User: The target is a putative monooxygenase from Pseudomonadota: MPKPHTVIVVLEARAGKEQALASGLKAVVKPSRSEDTCLEYRLHQNSDNPTQFVLYEQWESREKYQEQFTKLIL
The starting antibody Fv is: VH: QVQLVQSGGEVKKPGASVKVSCKASGYSFEALFDSWVRQAPGQGLEWMGWIALVTAYIKYAQKVQGRVSMTIDTHTSTANMELRSLRSDDTAVYYCAKTFGDDDDDSPFYGLQVWGQGTTVTVSS VL: DVVMTQSPLSLPVTLGQPASISCRSSQSLLDDDDDTELSWFQQRPGQSPRRLIYKVSNRDSGVPDRFSGSGSGTDFTLKISRVEAEDVGVYYCMQQNPKSITFGGGTKVEIK

Here is the predicted structure of the unmutated complex.
């Protein structure tokens, strides 16, 4: 069986844009979790530096992860 | 206040493609999703898909899956939708619509707050 | 997909009288955060849709207080307490969940 693909995304908001980035990231959590191939999708914000965010993602495979960004006709 | 200005109407033949653009005009900063909705003549509204600004997460409606592409150009604040392999039943007004975030909201699914003026696409042989 | 069914399809109304539009979903719209993403839109003749109500009962800025939304689960209602001439148009309900957006078929409001 293929091993799950883990992705850690580190994001930093520009100064004064922390809430906007947080809102945008929160907006994709439930849609991403709703994908059949998504095993985990969690958003974290650094409480000591609120400009820093981490997405912890786990997908059935690397190919399934990549499909989420470019759904081109095959 | 935000205004969405779409590209002009087009007449296409079956089998061709069309690209509709949607540019935010005025002050606009953190749209959460760009959605596309179409309306065939005399018909209701049909959602085609969305693209999230921050992560480029995309979801297409199943009816158009495989024929549609959606992109965002953040430098020009422009969303684009391309529909390929056009058929006569793709004749419709195509709308872009944006969802904007709220600083205090834990549930950011505020669908389709601001709408463009619409782009008429006519597919005829 | 969630199916949204509106009734009536056509609603002739006398000026100054109330109007009520029903929207039903094929499954509960209550999400796992106890929210319901049900919106109402107005499309005046020749215009783009305009959102009136979000999250069942919240009026958008600039929407007259004669518009109100209510409901839960699978049954939702848009009410116009006193219909004015500018209220002519087609009204749509819309659900949003993490997978998709679905519209009702529309209700045409006209002055009789």
Where do they meet?

Reply: Mainly along the target's helical stretch from Q19 to S34 and the loop residue E35, with Q68 and F69 nearby. Numbering runs sequentially along each chain. Antibody residues carry VH or VL, and all others are the target's. The structures and binding effects here all come from computer prediction, not from experiments.

User: What does VH D103P with VL D31E/D32E/P98T do?

Reply: Predicted affinity decreases sharply. In the starting design, VL D31 forms a salt bridge with K30 and VL P98 rests against K30 and P31, while VH D103 and VL D32 only graze the target. The mutant has no reliable pose, and no single swap can be blamed.

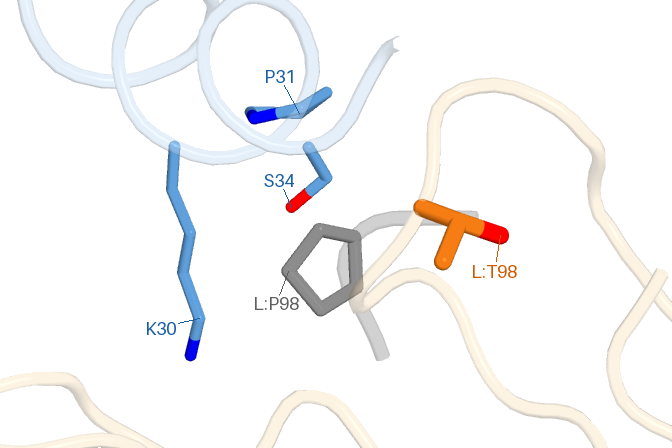
VL P98T is shown with target K30, P31 and S34, with the old side chain gray, the new one orange and target residues blue. Dashes in these pictures mark polar contacts in a single prediction; the discussion ignores those that don't recur across predictions.

User: How about VH V54I/D106T?

Reply: Predicted affinity stays about level. The larger VH I54 keeps G24 and L25 and also reaches L21, while VH T106 gives up a faint touch on K26. VH Y57 gains F69, but VH L32 loses S23, so the changes may cancel.

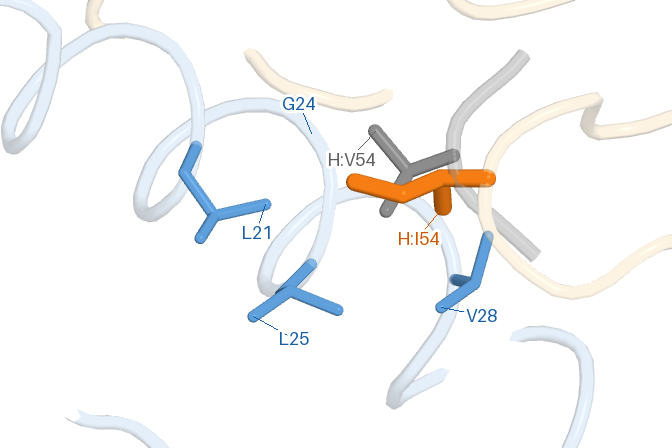
VH V54I is shown with target L21, G24, L25 and V28.

User: And VH D102L with VL D33E?

Reply: Little change in affinity is expected. VL E33 preserves the salt bridge to K30, suggesting that either acid can serve here. VH L102 remains peripheral like the aspartate, and VH F33 picks up V28.

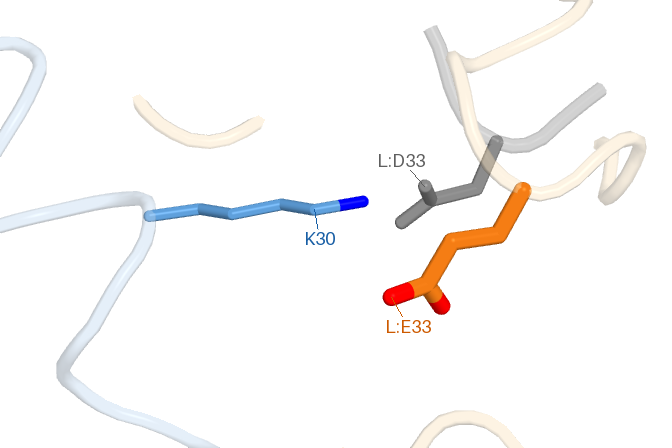
VL D33E is shown with target K30.

User: What happens with VH F29I/K59V?

Reply: This is expected to reduce affinity greatly, and no dependable pose emerges. VH F29 has no steady contact, whereas VH K59 pairs with E35. Losing that salt bridge to an uncharged valine is the likelier cause, though it is not isolated.

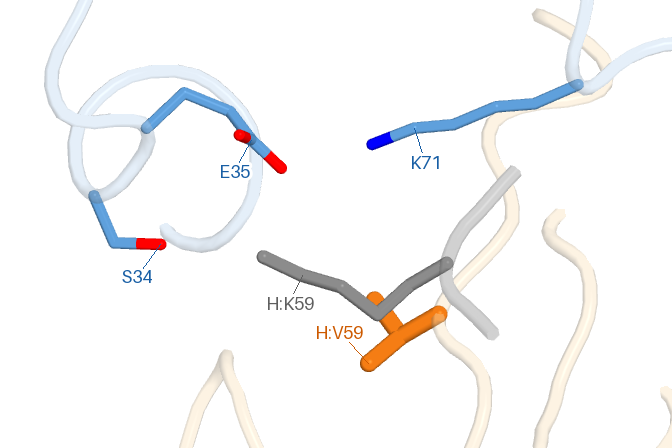
VH K59V is shown with target S34, E35 and K71.

User: What about VH F33L/Y57L/D106A with VL D32N?

Reply: Predicted affinity decreases steeply, leaving the pose uncertain. The swaps remove the VH F33 ring from A27, and the VH Y57 side chain that hydrogen-bonds to E35 and the P31 backbone. A leucine side chain cannot make those bonds, which may contribute. The two aspartates have only marginal contacts to lose.

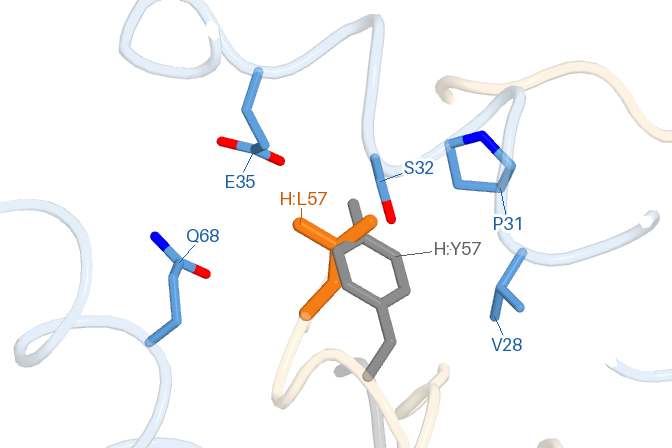
VH Y57L is shown with target V28, P31, S32, E35 and Q68.

User: How does VH F33A/I58F fare?

Reply: It is expected to reduce affinity. VH A33 no longer reaches A27, and VH P108 also leaves that residue. VH F58 presses more closely on Q68 than the isoleucine and VH F109 moves onto A27, apparently without making up the loss.

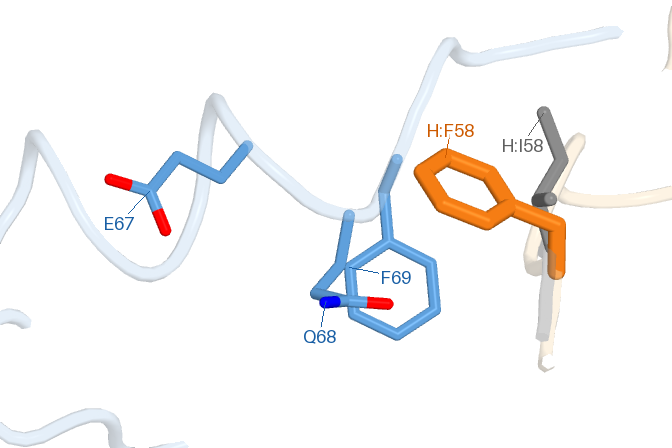
VH I58F is shown with target E67, Q68 and F69.

User: What comes of VH A56G/Y57R?

Reply: Predicted affinity increases, and this mutant becomes the running best. VH R57 trades the tyrosine's P31 and E35 contacts for packing against V28, S32, Q68 and F69, plus hydrogen bonds to S32 and Q68. Arginine's long stem and polar tip plausibly suit this mixed surface. VH G56, replacing a lightly touching alanine, forms a backbone hydrogen bond with T70. The two swaps share the credit.

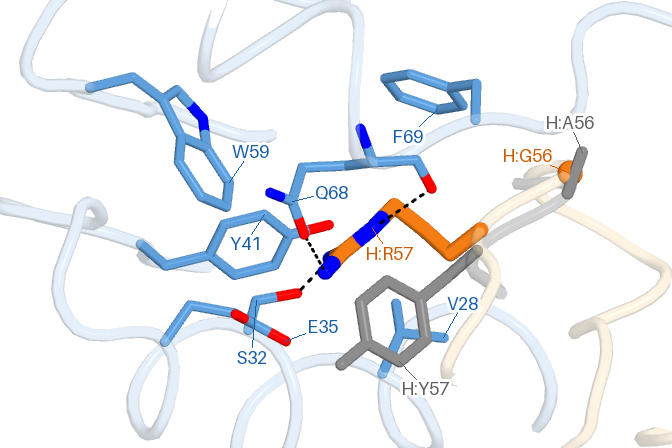
VH Y57R and A56G are shown with target residues including V28, S32, Q68 and F69.

User: On that background, what about VH L53T/F109L with VL P98A?

Reply: Affinity is predicted to decrease. VH L109 gains S23 and A27, VH T53 grazes L72, and VL A98 keeps K30. However, VH V54 shifts from G24 to L21, and VH R57 loses F69 and its bond to the Q68 backbone while pairing with E35. That rearrangement may outweigh the gains.

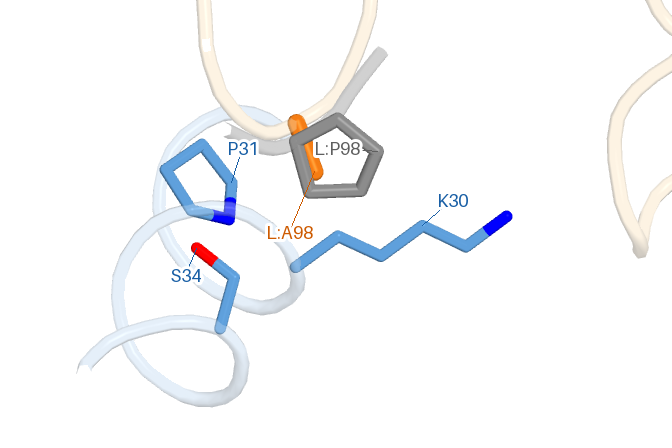
VL P98A is shown with target K30, P31 and S34.

User: And VH G101D/S107T with VL D60A?

Reply: These swaps are expected to enhance affinity, and all three enter the running best. Where glycine makes no steady contact, VH D101 lies against S23 and hydrogen-bonds to it, a natural pairing of carboxylate and hydroxyl. The other two positions stay off the target, making the aspartate the likeliest contributor.

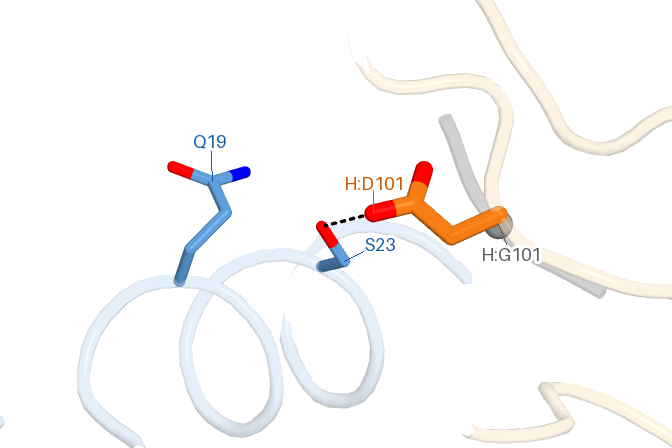
VH G101D is shown with target Q19 and S23.

User: What does VH F33L/I58T/D101S do?

Reply: Predicted affinity decreases greatly. VH L33 lets go of A27, and the shorter VH S101 loses the hydrogen bond to S23. VH T58 retains its backbone bond with Q68 but sheds the isoleucine's packing on F69 and T70, and the bond from VH G56 to T70 disappears. Several anchors seem to weaken together.

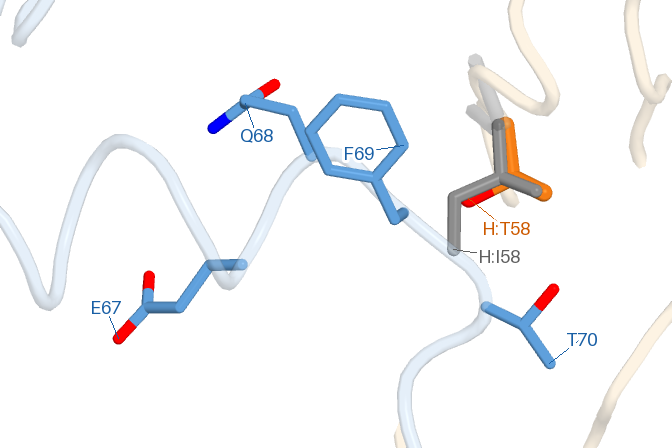
VH I58T is shown with target E67, Q68, F69 and T70.

User: How about VH F29E/E30N with VL P98A?

Reply: Predicted affinity is essentially unchanged. VH N30 loses the glutamate's salt bridge to K17 and most of its contact with A20, but VH E29 takes over the bridge. VL A98, like the proline, touches K30 and bonds to S34 through its backbone, so the ring looks dispensable here.

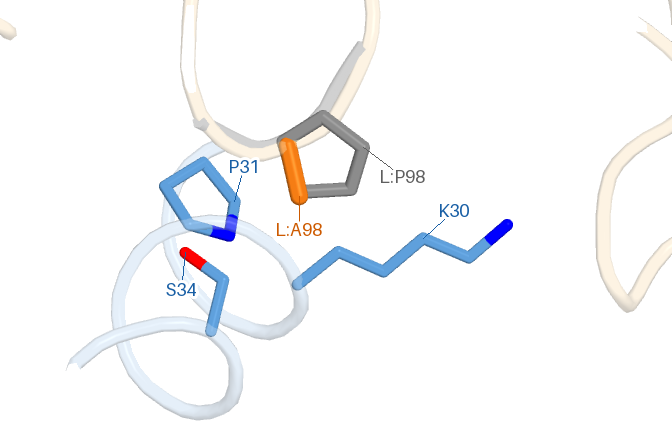
VL P98A is shown with target K30, P31 and S34.

User: What happens with VH A52K/D101G?

Reply: A large decrease in affinity is predicted, with no trustworthy pose. Glycine removes the side chain that bonds to S23, but earlier designs dock with VH G101. That casts suspicion on VH K52, which puts a long, charged group where alanine just brushes the hydrophobic V28.

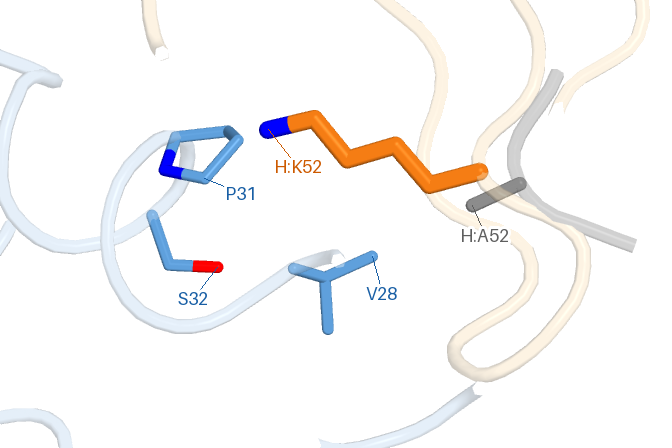
VH A52K, laid onto the earlier design's pose, is shown with target V28, P31 and S32.

User: And VH A52D/V54Y?

Reply: This pair is expected to reduce affinity severely, and its placement is unresolved. It also brings a charge near V28, and it replaces the compact VH V54 on G24 with a bulky ring. Either could disrupt a close fit against the helix.

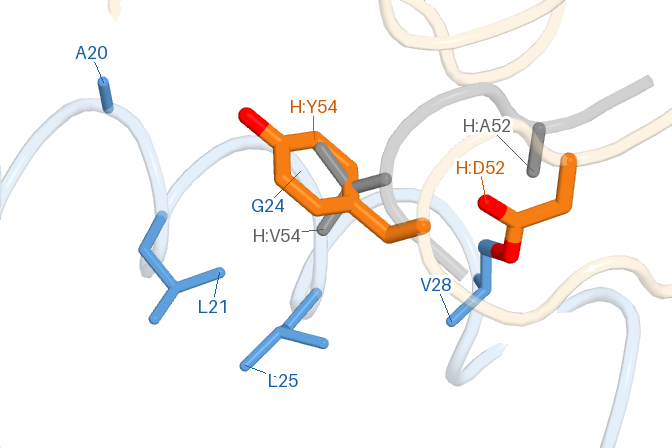
VH V54Y and A52D are shown with target A20, L21, G24, L25 and V28.

User: What about VH L53M/F109L with VL D31R/D32G?

Reply: Predicted affinity decreases. VL R31 puts a positive charge close to K30 in place of an acid, and repulsion is a plausible cause even though VL D34 now pairs with the lysine. VL G32 loses a faint touch on K30, VH L109 loses light contacts with A27 and P31, and VH M53 stays off the target.

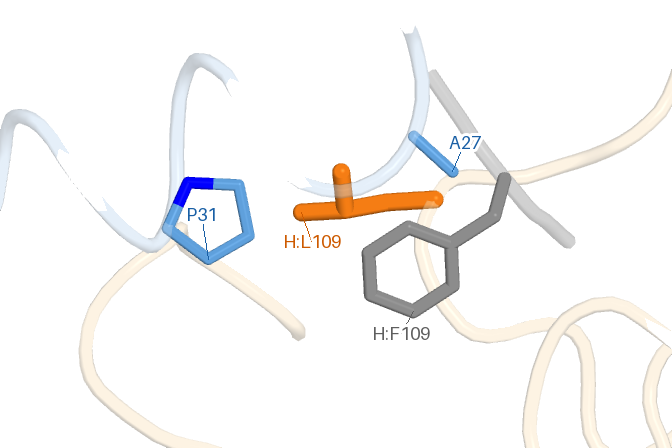
VH F109L is shown with target A27 and P31.

User: How does VH F29E/L53T/F109L with VL E37Y fare?

Reply: Predicted affinity increases, making this the running best. None of the new side chains steadily touches the target, so their contacts do not explain it. Elsewhere, VH L32 gains A27, VH K59 bonds to the P31 backbone, and VH T71 meets T70 as VH G56 and I58 release it. The benefit may be indirect, and since VH L53T/F109L also appears in a mutant predicted to be weaker, context seems to matter.

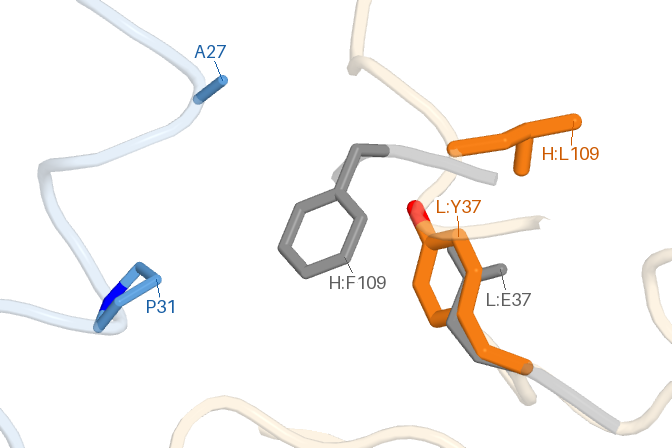
VH F109L and VL E37Y are shown with target A27 and P31.

User: What does VH L32F/G56K/Y110D with VL P98A do?

Reply: It is expected to reduce affinity substantially. VH F32 adds G24 to the leucine's contacts, VH K56 only skims Q68 and F69, VH D110 loses a light touch on K30 and P31, and VL A98 holds K30 and bonds to S34. Meanwhile VH V54 leaves G24, VH R57 leaves V28, and VH I58 loses its packing on Q68. The added bulk may displace that loop.

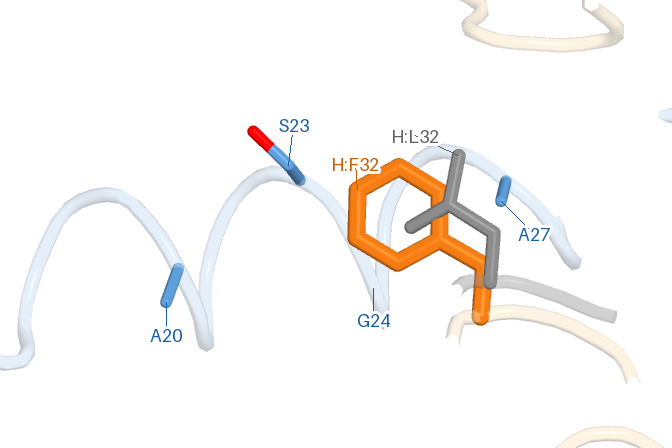
VH L32F is shown with target A20, S23, G24 and A27.

User: Which design is best overall?

Reply: The one carrying VH F29E/L53T/A56G/Y57R/G101D/S107T/F109L and VL E37Y/D60A. Its interface is modelled with confidence, and its predicted affinity is far above that of the starting design.
Its sequence is: VH: QVQLVQSGGEVKKPGASVKVSCKASGYSEEALFDSWVRQAPGQGLEWMGWIATVTGRIKYAQKVQGRVSMTIDTHTSTANMELRSLRSDDTAVYYCAKTFDDDDDDTPLYGLQVWGQGTTVTVSS VL: DVVMTQSPLSLPVTLGQPASISCRSSQSLLDDDDDTYLSWFQQRPGQSPRRLIYKVSNRASGVPDRFSGSGSGTDFTLKISRVEAEDVGVYYCMQQNPKSITFGGGTKVEIK

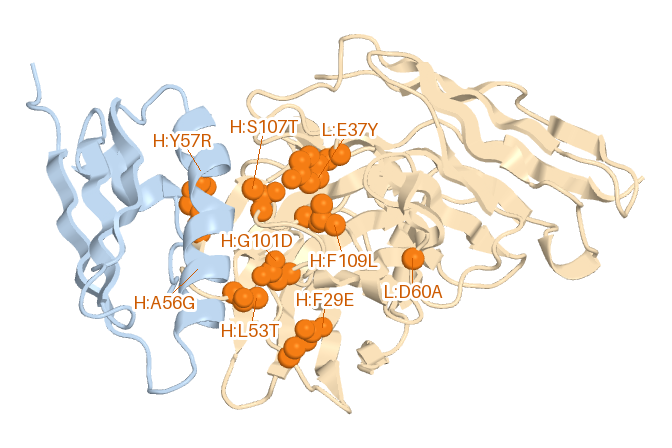
The whole final complex is shown with the target pale blue, the binder pale orange and side chains that differ from the start as orange spheres.

User: So what does this target want from a binder?

Reply: The predictions favor hydrophobic cover along the helix: VH L32 and F33 on A27, VH W50 on P31, and a modest aliphatic residue at VH 54 over G24. Around that they favor matched polar groups: VH D101 for S23, VH R57 for S32 and Q68, VH K59 for E35, and acids at VL 31 and 33 for K30. VH I58 adds a backbone bond to Q68 and packing on F69.

They disfavor shrinking VH F33, placing a charge at VH 52 or a large ring at VH 54, removing the positive charge at VH 59, and facing K30 with another base. Because every mutant combines several swaps, each of these preferences is an inference.